Mutational analysis of a nanobody designed against the radical SAM core domain of RimO

The target was the radical SAM core domain of the ribosomal protein uS12 methylthiotransferase RimO from Francisella philomiragia subsp. philomiragia, with the sequence: LTPRHYSYLKISEGCNNTCTFCIIPDIRGKLKSRSIDNIMKEAEKLKNAGVKELLVISQDTSAYGVDIKYKSGIWNDKEYQSNILDLATALGDLDMWTRLHYVYPYPHVDKIVPLMAQGKILPYLDVPLQHSSPEVLKRMKRPAHTQKTLDRINKWRDICPDITIRSTFIVGFPGETEADFEHLLDFAEKAQLDRVGCFKYSEVEGAKANQFDNLISEEVKQQRLDEFMGLQAQISAD

The starting binder was a nanobody (VHH) with the sequence: QVQLVESGGGLVQVGGSLRLSCVVSGSIFRIEEMGWYRQAPGKRREMVADILEGDIIQYAGSVKGRFTISRDNAKKTSYLQMNNVKPEDTGVYYCRLFNLKFYWGQGTQVTVSS

In silico complex, binder last:
């Protein structure tokens, strides 16, 4: 049931990422994007139906359009390419509140932040970072450049001071040591993220991480979750 | 201006029950997430329970099985049912909501006595 004041806007299905904890490509298939003109027709219908906010969703919204080679579409007598920057621009011109969800931190994502500063889309960036420890990130097959990530966060805040940065982390990933967890706590304190979700690693049938050694006990996972969320509660209270 | 007002705190005996309520007032477009946090004297504020987007619920390990969080979106209200309370549950309980940023209540005191 979708409230009358907001609606989800699904722009693609599937995922091309090879993260060791994810089986999305095996379940939902490889990335399949909708053309931008098709998406904009739906967005206009939602606006005319009285919807005030669009929640743009995909398993990875920043990869939108790569599978269709950014096929051009025409909307409102303007040509757009089917990529996330053009889509965010077009949605911003529709005079609706637009929020992007599940944005993988590709370098081109930085180009969306100026649209937030301009008021074209809501100043909200949901970037699931998953962890900060280089060793854990390598096991996850995720980018392992913690200082580069902190620098990017600072640049986003310089461009859009009102930006809300949301992220998601996993504790207790196979092989996570106490030093890895302390690294994550240190990162969270330095990054001062605005909204952070944290989940205990849970085995998913078929995921490559199930084959890793050094599984973490449920008790330790819960302790790390509680400690991480305690740190985040203090950060958000400030 | 958005305001969160907690109620239902007070004195409760070990093993007893207490129900906290949090009512959201003011102009807020949408309530994405709601949660309950607590702080004992001299300690860091800690998560007790969160209702995340998609109605995913998380509990701190120390309260799992004893506390239940729920909400009524039509009334813009969150509830924390506290059962089988322990002395370590003593503290100020804060309601929190998230929509683009966090909003906190003023807190309500819960004191567990033996």
């Amino acid at each position: 049931l979708t409230p009358r004041h907001y609606s989800y806007l699904k722009i693609s299905e599937g995922c091309n990422n090879t993260c060791t904890f994810c089986i999305i490509p095996d379940i939902r298939g490889k990335l399949k994007s909708r053309s931008i003109d098709n998406i904009m027709k739906e967005a206009e219908k939602l606006k005319n139906a009285g919807v005030k906010e669009l929640l743009v969703i995909s398993q990875d919204t920043s990869a939108y359009g790569v599978d269709i080679k950014y096929k051009s579409g025409i909307w409102n007598d303007k040509e757009y390419q089917s990529n996330i920057l053009d889509l965010a621009t077009a949605l911003g011109d529709l005079d609706m509140w637009t929020r992007l969800h599940y944005v993988y931190p590709y370098p081109h994502v930085d180009k969306i932040v100026p649209l937030m500063a301009q008021g074209k889309i809501l100043p909200y960036l949901d970037v699931p970072l998953q962890h900060s420890s280089p060793e854990v990130l390598k096991r996850m097959k995720r980018p392992a450049h913690t200082q580069k990530t902190l620098d990017r966060i600072n640049k986003w805040r310089d461009i859009c001071p009102d930006i809300t940065i949301r992220s998601t982390f996993i504790v207790g990933f196979p092989g996570e040591t106490e030093a890895d967890f302390e690294h994550l706590l240190d990162f969270a304190e330095k990054a001062q993220l605005d909204r952070v979700g944290c989940f205990k690693y849970s085995e998913v049938e078929g995921a490559k991480a199930n084959q890793f050694d050094n599984l973490i006990s449920e008790e330790v996972k819960q302790q790390r979750l509680d400690e991480f969320m305690g740190l985040q509660a203090q950060i958000s209270a400030d | 201006q958005v305001q969160l007002v907690e109620s239902g705190g007070g004195l409760v005996q070990v093993g007893g029950s207490l129900r906290l309520s949090c009512v959201v007032s003011g102009s807020i477009f949408r309530i994405e997430e709601m949660g309950w946090y607590r702080q004992a004297p001299g300690k860091r504020r800690e998560m007790v329970a969160d209702i995340l987007e998609g109605d995913i619920i998380q509990y701190a390990g120390s309260v799992k099985g004893r506390f239940t969080i729920s909400r009524d979106n039509a009334k813009k209200t969150s509830y924390l049912q506290m059962n089988n309370v322990k002395p370590e549950d003593t503290g100020v309980y804060y309601c929190r909501l998230f929509n683009l940023k966090f909003y906190w209540g003023q807190g309500t005191q819960v004191t567990v006595s033996s």

Both chains are numbered sequentially, without an antibody numbering scheme. The site comprised a set of target strands bearing charged residues (E53, R99, R166, R195) among aromatic ones (Y6, W97, Y124, F199), together with a helical stretch from Q222 to A237. The nanobody's CDR loops lay mainly over the strands, and its framework against the helix. All structures and outcomes were computed, and none was tested experimentally. Each variant was made from, and compared with, the best design so far, termed the incumbent. Mutations always refer to the nanobody.

1. The CDR1 mutations R30N and E33Y gave a far poorer predicted binder. In the starting design, R30 had formed a salt bridge with target E53, and E33 had paired with target R166 and R195. Both replacements were neutral, and the variant could not be placed reliably on the target. Lost charge pairing was a plausible cause, although the two mutations could not be separated.

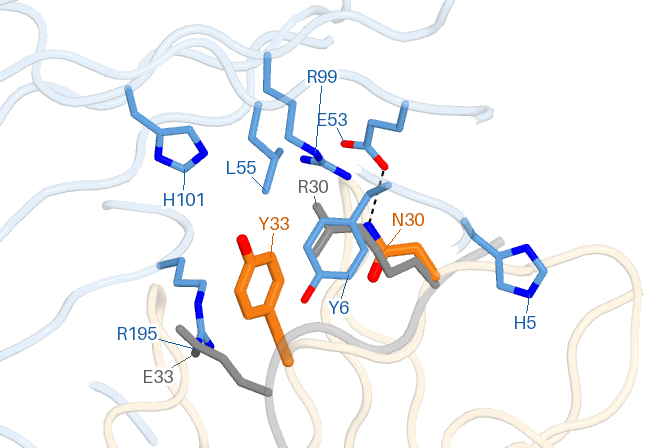
R30N and E33Y near target E53, R99 and R195, with old side chains in gray, new ones in orange and target residues in blue. Only one of the repeated predictions is pictured each time, with dashes for its possible hydrogen bonds; the discussion ignores those that don't recur across predictions.

2. With Y59E in CDR2 and R96M and L100F in CDR3, the ranking was essentially unchanged. M96 removed a positive charge beside target R195 but gave up a hydrogen bond to target S236, and E59 lost the backbone bond to target Q222. F100 extended the leucine's contacts to target L122 and P123. Gains and losses may have cancelled, and the starting design remained the incumbent.

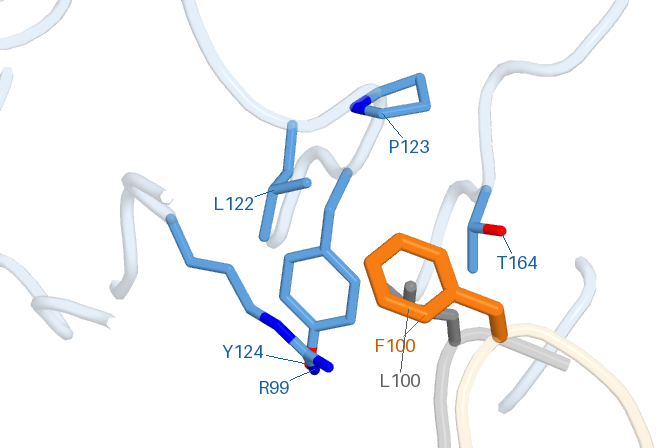
L100F with target R99, L122, P123, Y124 and T164.

3. F29L and R30A in CDR1 were predicted to improve binding, and both were carried forward. L29 still lay against target H5 and W97, though no longer against K52 and E53. A30 kept contact with target Y6 while giving up the arginine's other interactions, including the salt bridge to target E53. It also removed a positive charge close to target R99, which may have outweighed that loss.

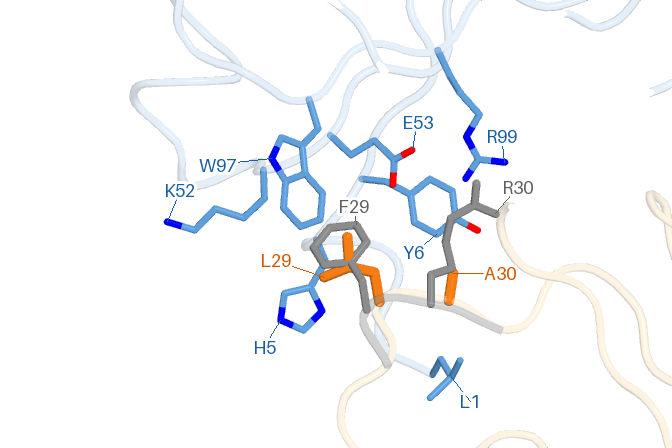
F29L and R30A beside target H5, Y6, E53, W97 and R99.

4. The CDR3 combination N99Y, K101I and F102E ranked worse and was discarded. Y99 gained a hydrogen bond to target E53, and position 101 stayed at the margin of the interface. E102 exchanged the phenylalanine's packing for a salt bridge with target R195 and a hydrogen bond to S236. These apparent gains did not explain the decline.

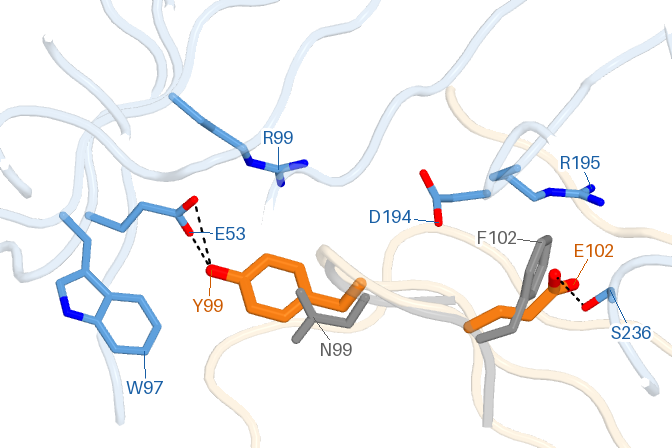
F102E and N99Y with target E53, R99, D194, R195 and S236.

5. For E32W in CDR1 with N99W and L100D in CDR3, the predicted effect was negative, and the incumbent stood. The tryptophans reached target L55 and W97, respectively, but position 32 lost its salt bridge to target R99. D100 kept the backbone hydrogen bond to target T164 while losing the leucine's contacts with R99 and Y124. An aspartate probably suited this partly hydrophobic patch poorly.

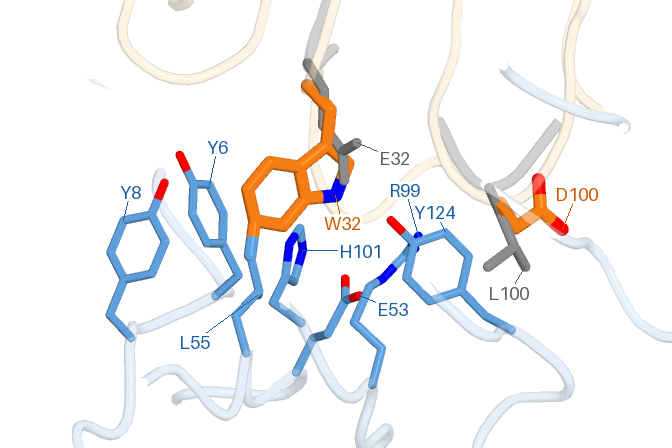
E32W and L100D near target L55, R99 and Y124.

6. A30V, L52F and F98I, one in each CDR, produced a variant inferior by the score, which was not retained. V30 and F52 had the same partners as their predecessors, target Y6 and F199. I98 still met target R195 but no longer reached Y124, suggesting that a branched aliphatic side chain could not replace the flat ring.

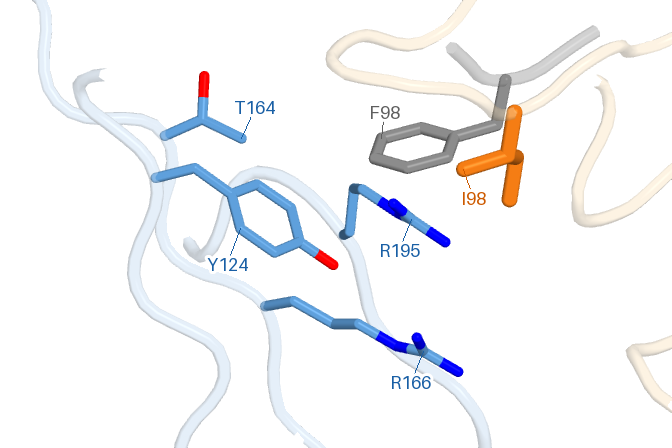
F98I among target Y124, T164, R166 and R195.

7. Combining I28Y and E33W in CDR1 with F98I was predicted to impair binding, leaving the incumbent in place. Y28 only grazed the target. W33 spread across target R166, R195 and their neighbours but sacrificed the salt bridges to those arginines, and I98 again lost target Y124. Broader contact apparently failed to offset these losses.

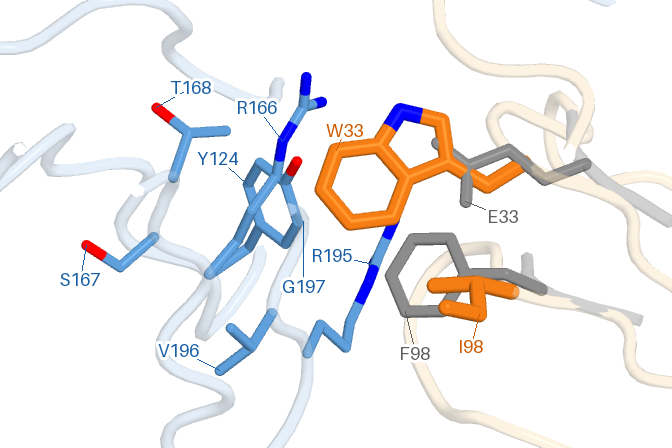
E33W and F98I with target Y124, R166, T168, R195 and G197.

8. The variant carrying E32A and E33A in CDR1 and D50Y in CDR2 ranked far worse and was dropped. No dependable binding mode was found. The glutamates had paired with target R99, R166 and R195, whereas D50 had only brushed target M229. Removing three carboxylates from a surface facing so many arginines probably undermined the charge match.

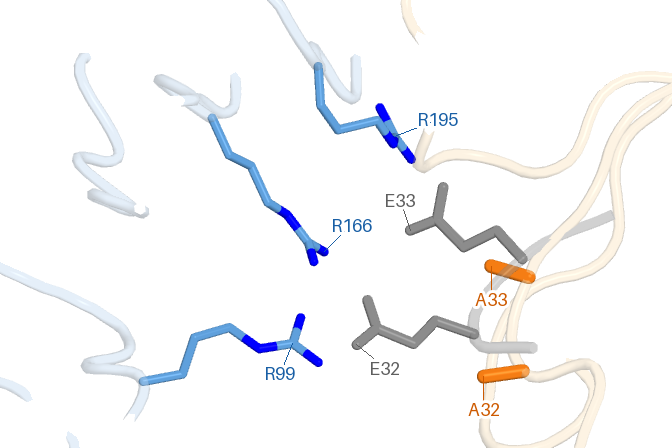
E32A and E33A beside target R99, R166 and R195, with the variant laid onto the earlier design's pose.

9. L29F and A30Y made no appreciable difference to predicted binding, and neither was adopted. F29 kept target H5 but lost W97. Y30 lay against target Y6 and E53 and formed a hydrogen bond to R99. Position 30 could therefore accommodate a large neutral residue, with no net benefit in this pairing.

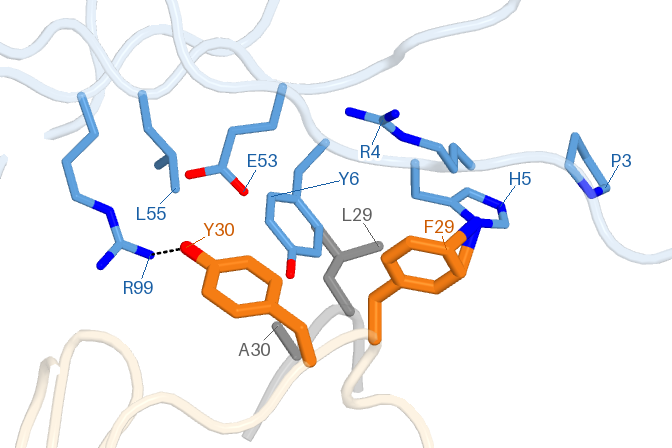
L29F and A30Y near target H5, Y6, E53 and R99.

10. E32D in CDR1 and F102M in CDR3 yielded a better predicted binder, which became the incumbent. The shorter D32 preserved the salt bridge to target R99. M102 rested against target R195, with fewer partners than the phenylalanine, while framework W104 gained a hydrogen bond to target S236. The flexible methionine may have let this edge settle, but the contacts offered no clear explanation.

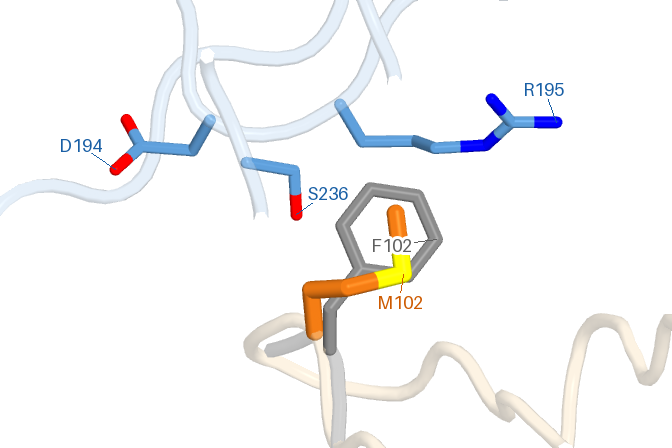
F102M with target D194, R195 and S236.

11. The predicted effect of E53Q and Q58D in CDR2 with F98W in CDR3 was strongly negative, and all were rejected. The model could not settle on a trustworthy complex. Previously, the nanobody's E53 had paired with target R166, Q58 had bonded to the backbone of target C198, and F98 had contacted target Y124, T164 and R195. Disturbing any of these could have contributed.

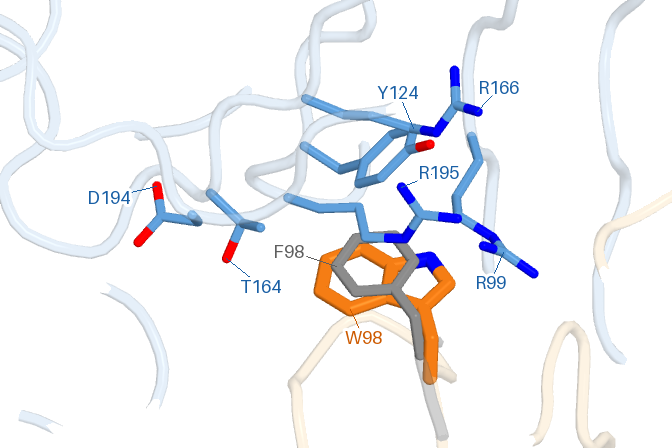
F98W among target Y124, T164, R166, D194 and R195.

12. D32E and L100I left the score about level, so the incumbent was kept. E32 paired with target R166 as well as R99. I100 retained target R99, L122 and the backbone bond to T164, but lost Y124. Either acid appeared acceptable at position 32 in this background.

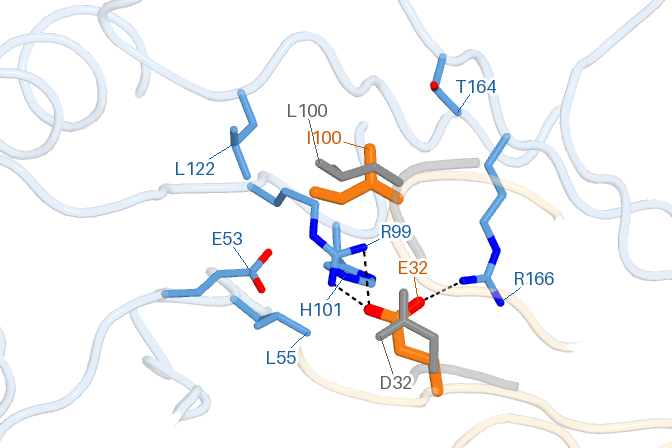
L100I and D32E near target R99, L122, T164 and R166.

13. I28R in CDR1 with L52I and G54P in CDR2 proved superior by the score, and all three were retained. R28 and P54, at positions previously without stable contact, met target W97 and Y8, respectively. I52 kept target F199 and added contact with G197 and a backbone hydrogen bond to R166. CDR1 also gained backbone bonds to target H5 and E53, although D32 parted from target R99. Proline may have stiffened CDR2, but no single mutation could be credited.

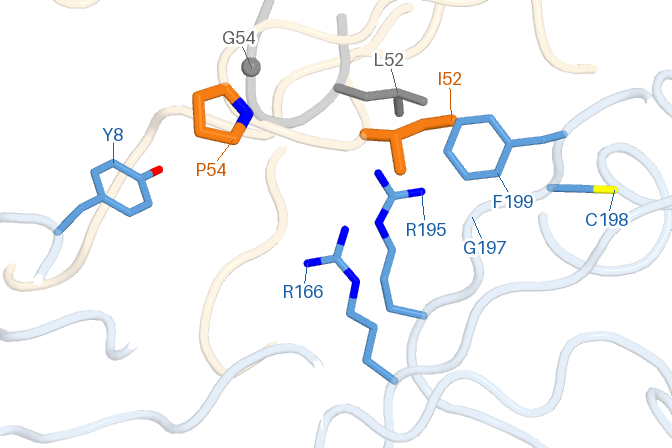
L52I and G54P with target Y8, R166, G197 and F199.

14. L29F, D32E and I52Q together ranked worse and were set aside. F29 gained target L122 but lost the backbone bond to H5. The acid at position 32 moved from target R4, Y6 and Y8 to R99, R166, H101 and Y124. Q52 formed a hydrogen bond to target R166 but abandoned G197 and F199, while P54 lost target Y8. The reduced nonpolar contact of CDR2 was a possible cause.

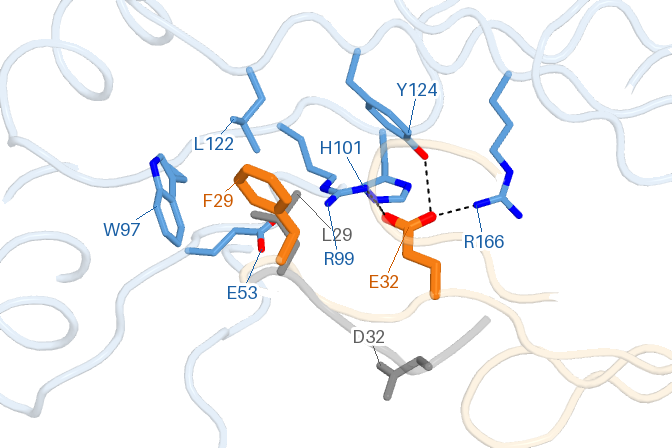
D32E and L29F beside target W97, R99, H101, L122 and R166.

15. Introducing I31L, E53F and M102N, one in each CDR, was predicted to improve binding, and this variant became the incumbent. F53 gave up a salt bridge with target R166 and nestled among target Y8, I57, H101 and Y102, a largely aromatic cluster well suited to a phenyl ring. N102 traded its predecessor's packing for a hydrogen bond to the backbone of target D194. L31 made no lasting contact, and D32 regained target R99. The ring was a plausible source of the gain, though it was not tested alone.

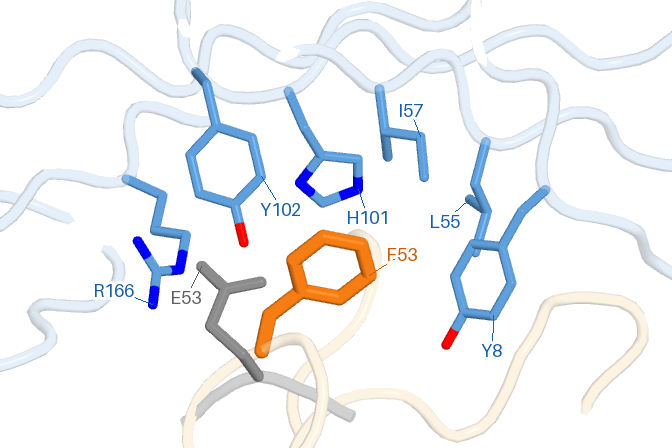
E53F with target Y8, I57, H101, Y102 and R166.

16. I56L in CDR2 and F98W in CDR3 gave a much poorer predicted binder, and neither was kept. L56 met target F199 as the isoleucine had. W98 preserved most of the phenylalanine's partners and bonded to the backbone of target D194, but L29, Y37 and L100 lost contacts with target L122, R195 and P123, respectively. The larger indole may have displaced its surroundings, consistent with variant 11, although the visible changes were modest for so large a decline.

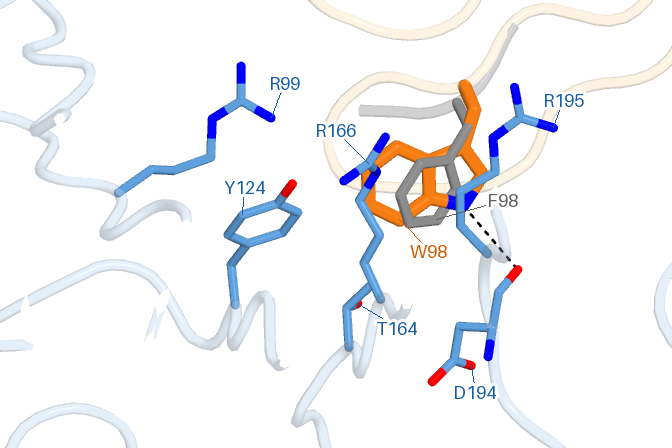
F98W with target R99, Y124, T164, R166, D194 and R195.

17. The variant with D32E, P54G and L100I was inferior by the score and did not replace the incumbent. E32 exchanged the salt bridge to target R99 for a hydrogen bond to Y8, and I100 again lost target Y124. G54 had no steady contact, and neighbouring F53 slipped away from target Y8 and H101. Since the other two mutations had been neutral together in variant 12, proline may have helped position the ring, though the background had since changed.

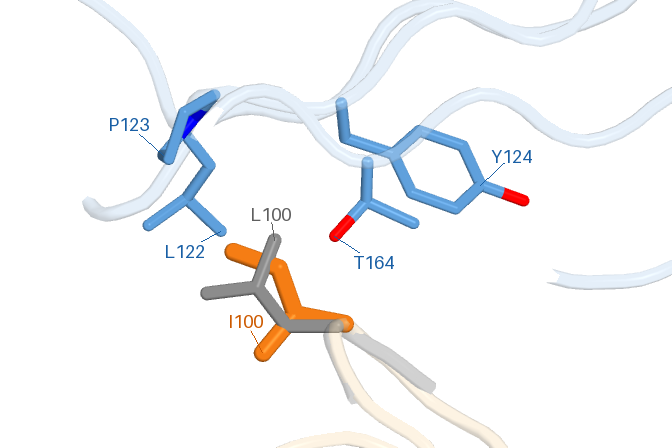
L100I beside target L122, P123, Y124 and T164.

The best design overall was variant 15, which ranked far above the start and had a confidently predicted interface. It carried I28R, F29L, R30A, I31L, E32D, L52I, E53F, G54P and F102N, giving the sequence: QVQLVESGGGLVQVGGSLRLSCVVSGSRLALDEMGWYRQAPGKRREMVADIIFPDIIQYAGSVKGRFTISRDNAKKTSYLQMNNVKPEDTGVYYCRLFNLKNYWGQGTQVTVSS

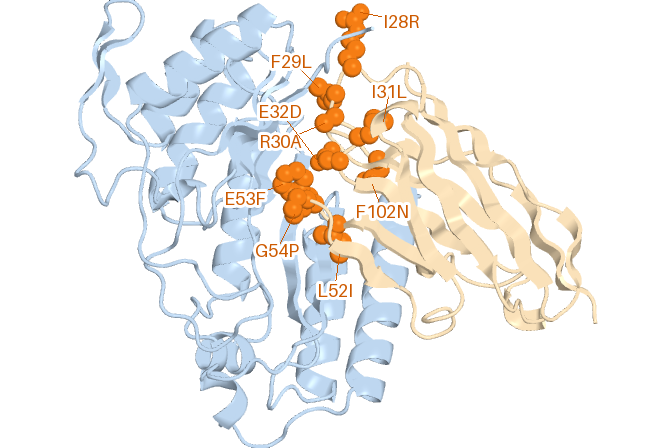
The whole final complex, with the target in pale blue, the nanobody in pale orange and side chains differing from the start as orange spheres.

Because mutations were always combined, the preferences of individual positions remained inferences. The predictions favored acidic nanobody residues facing the target's arginines: D32 opposite R99, E33 opposite R166 and R195, and D50 opposite R195. Around these they favored nonpolar contacts, with L29 against target W97 and L122, I52 against F199, F53 in the Y8, I57, H101 and Y102 cluster with P54 beside it, and F98 and leucine (or possibly phenylalanine) at 100 against target Y124. Alanine sufficed at position 30, and a neutral methionine or asparagine suited position 102, while the unmutated framework covered the target helix.

The changes to avoid, by these predictions, were removing the acids at 32 and 33, replacing F98 with isoleucine or tryptophan, placing bulky aromatics at 99, and putting glutamine or phenylalanine at 52 or an acid at 100 or 102. Additional hydrogen bonds and salt bridges did not by themselves ensure better predicted binding.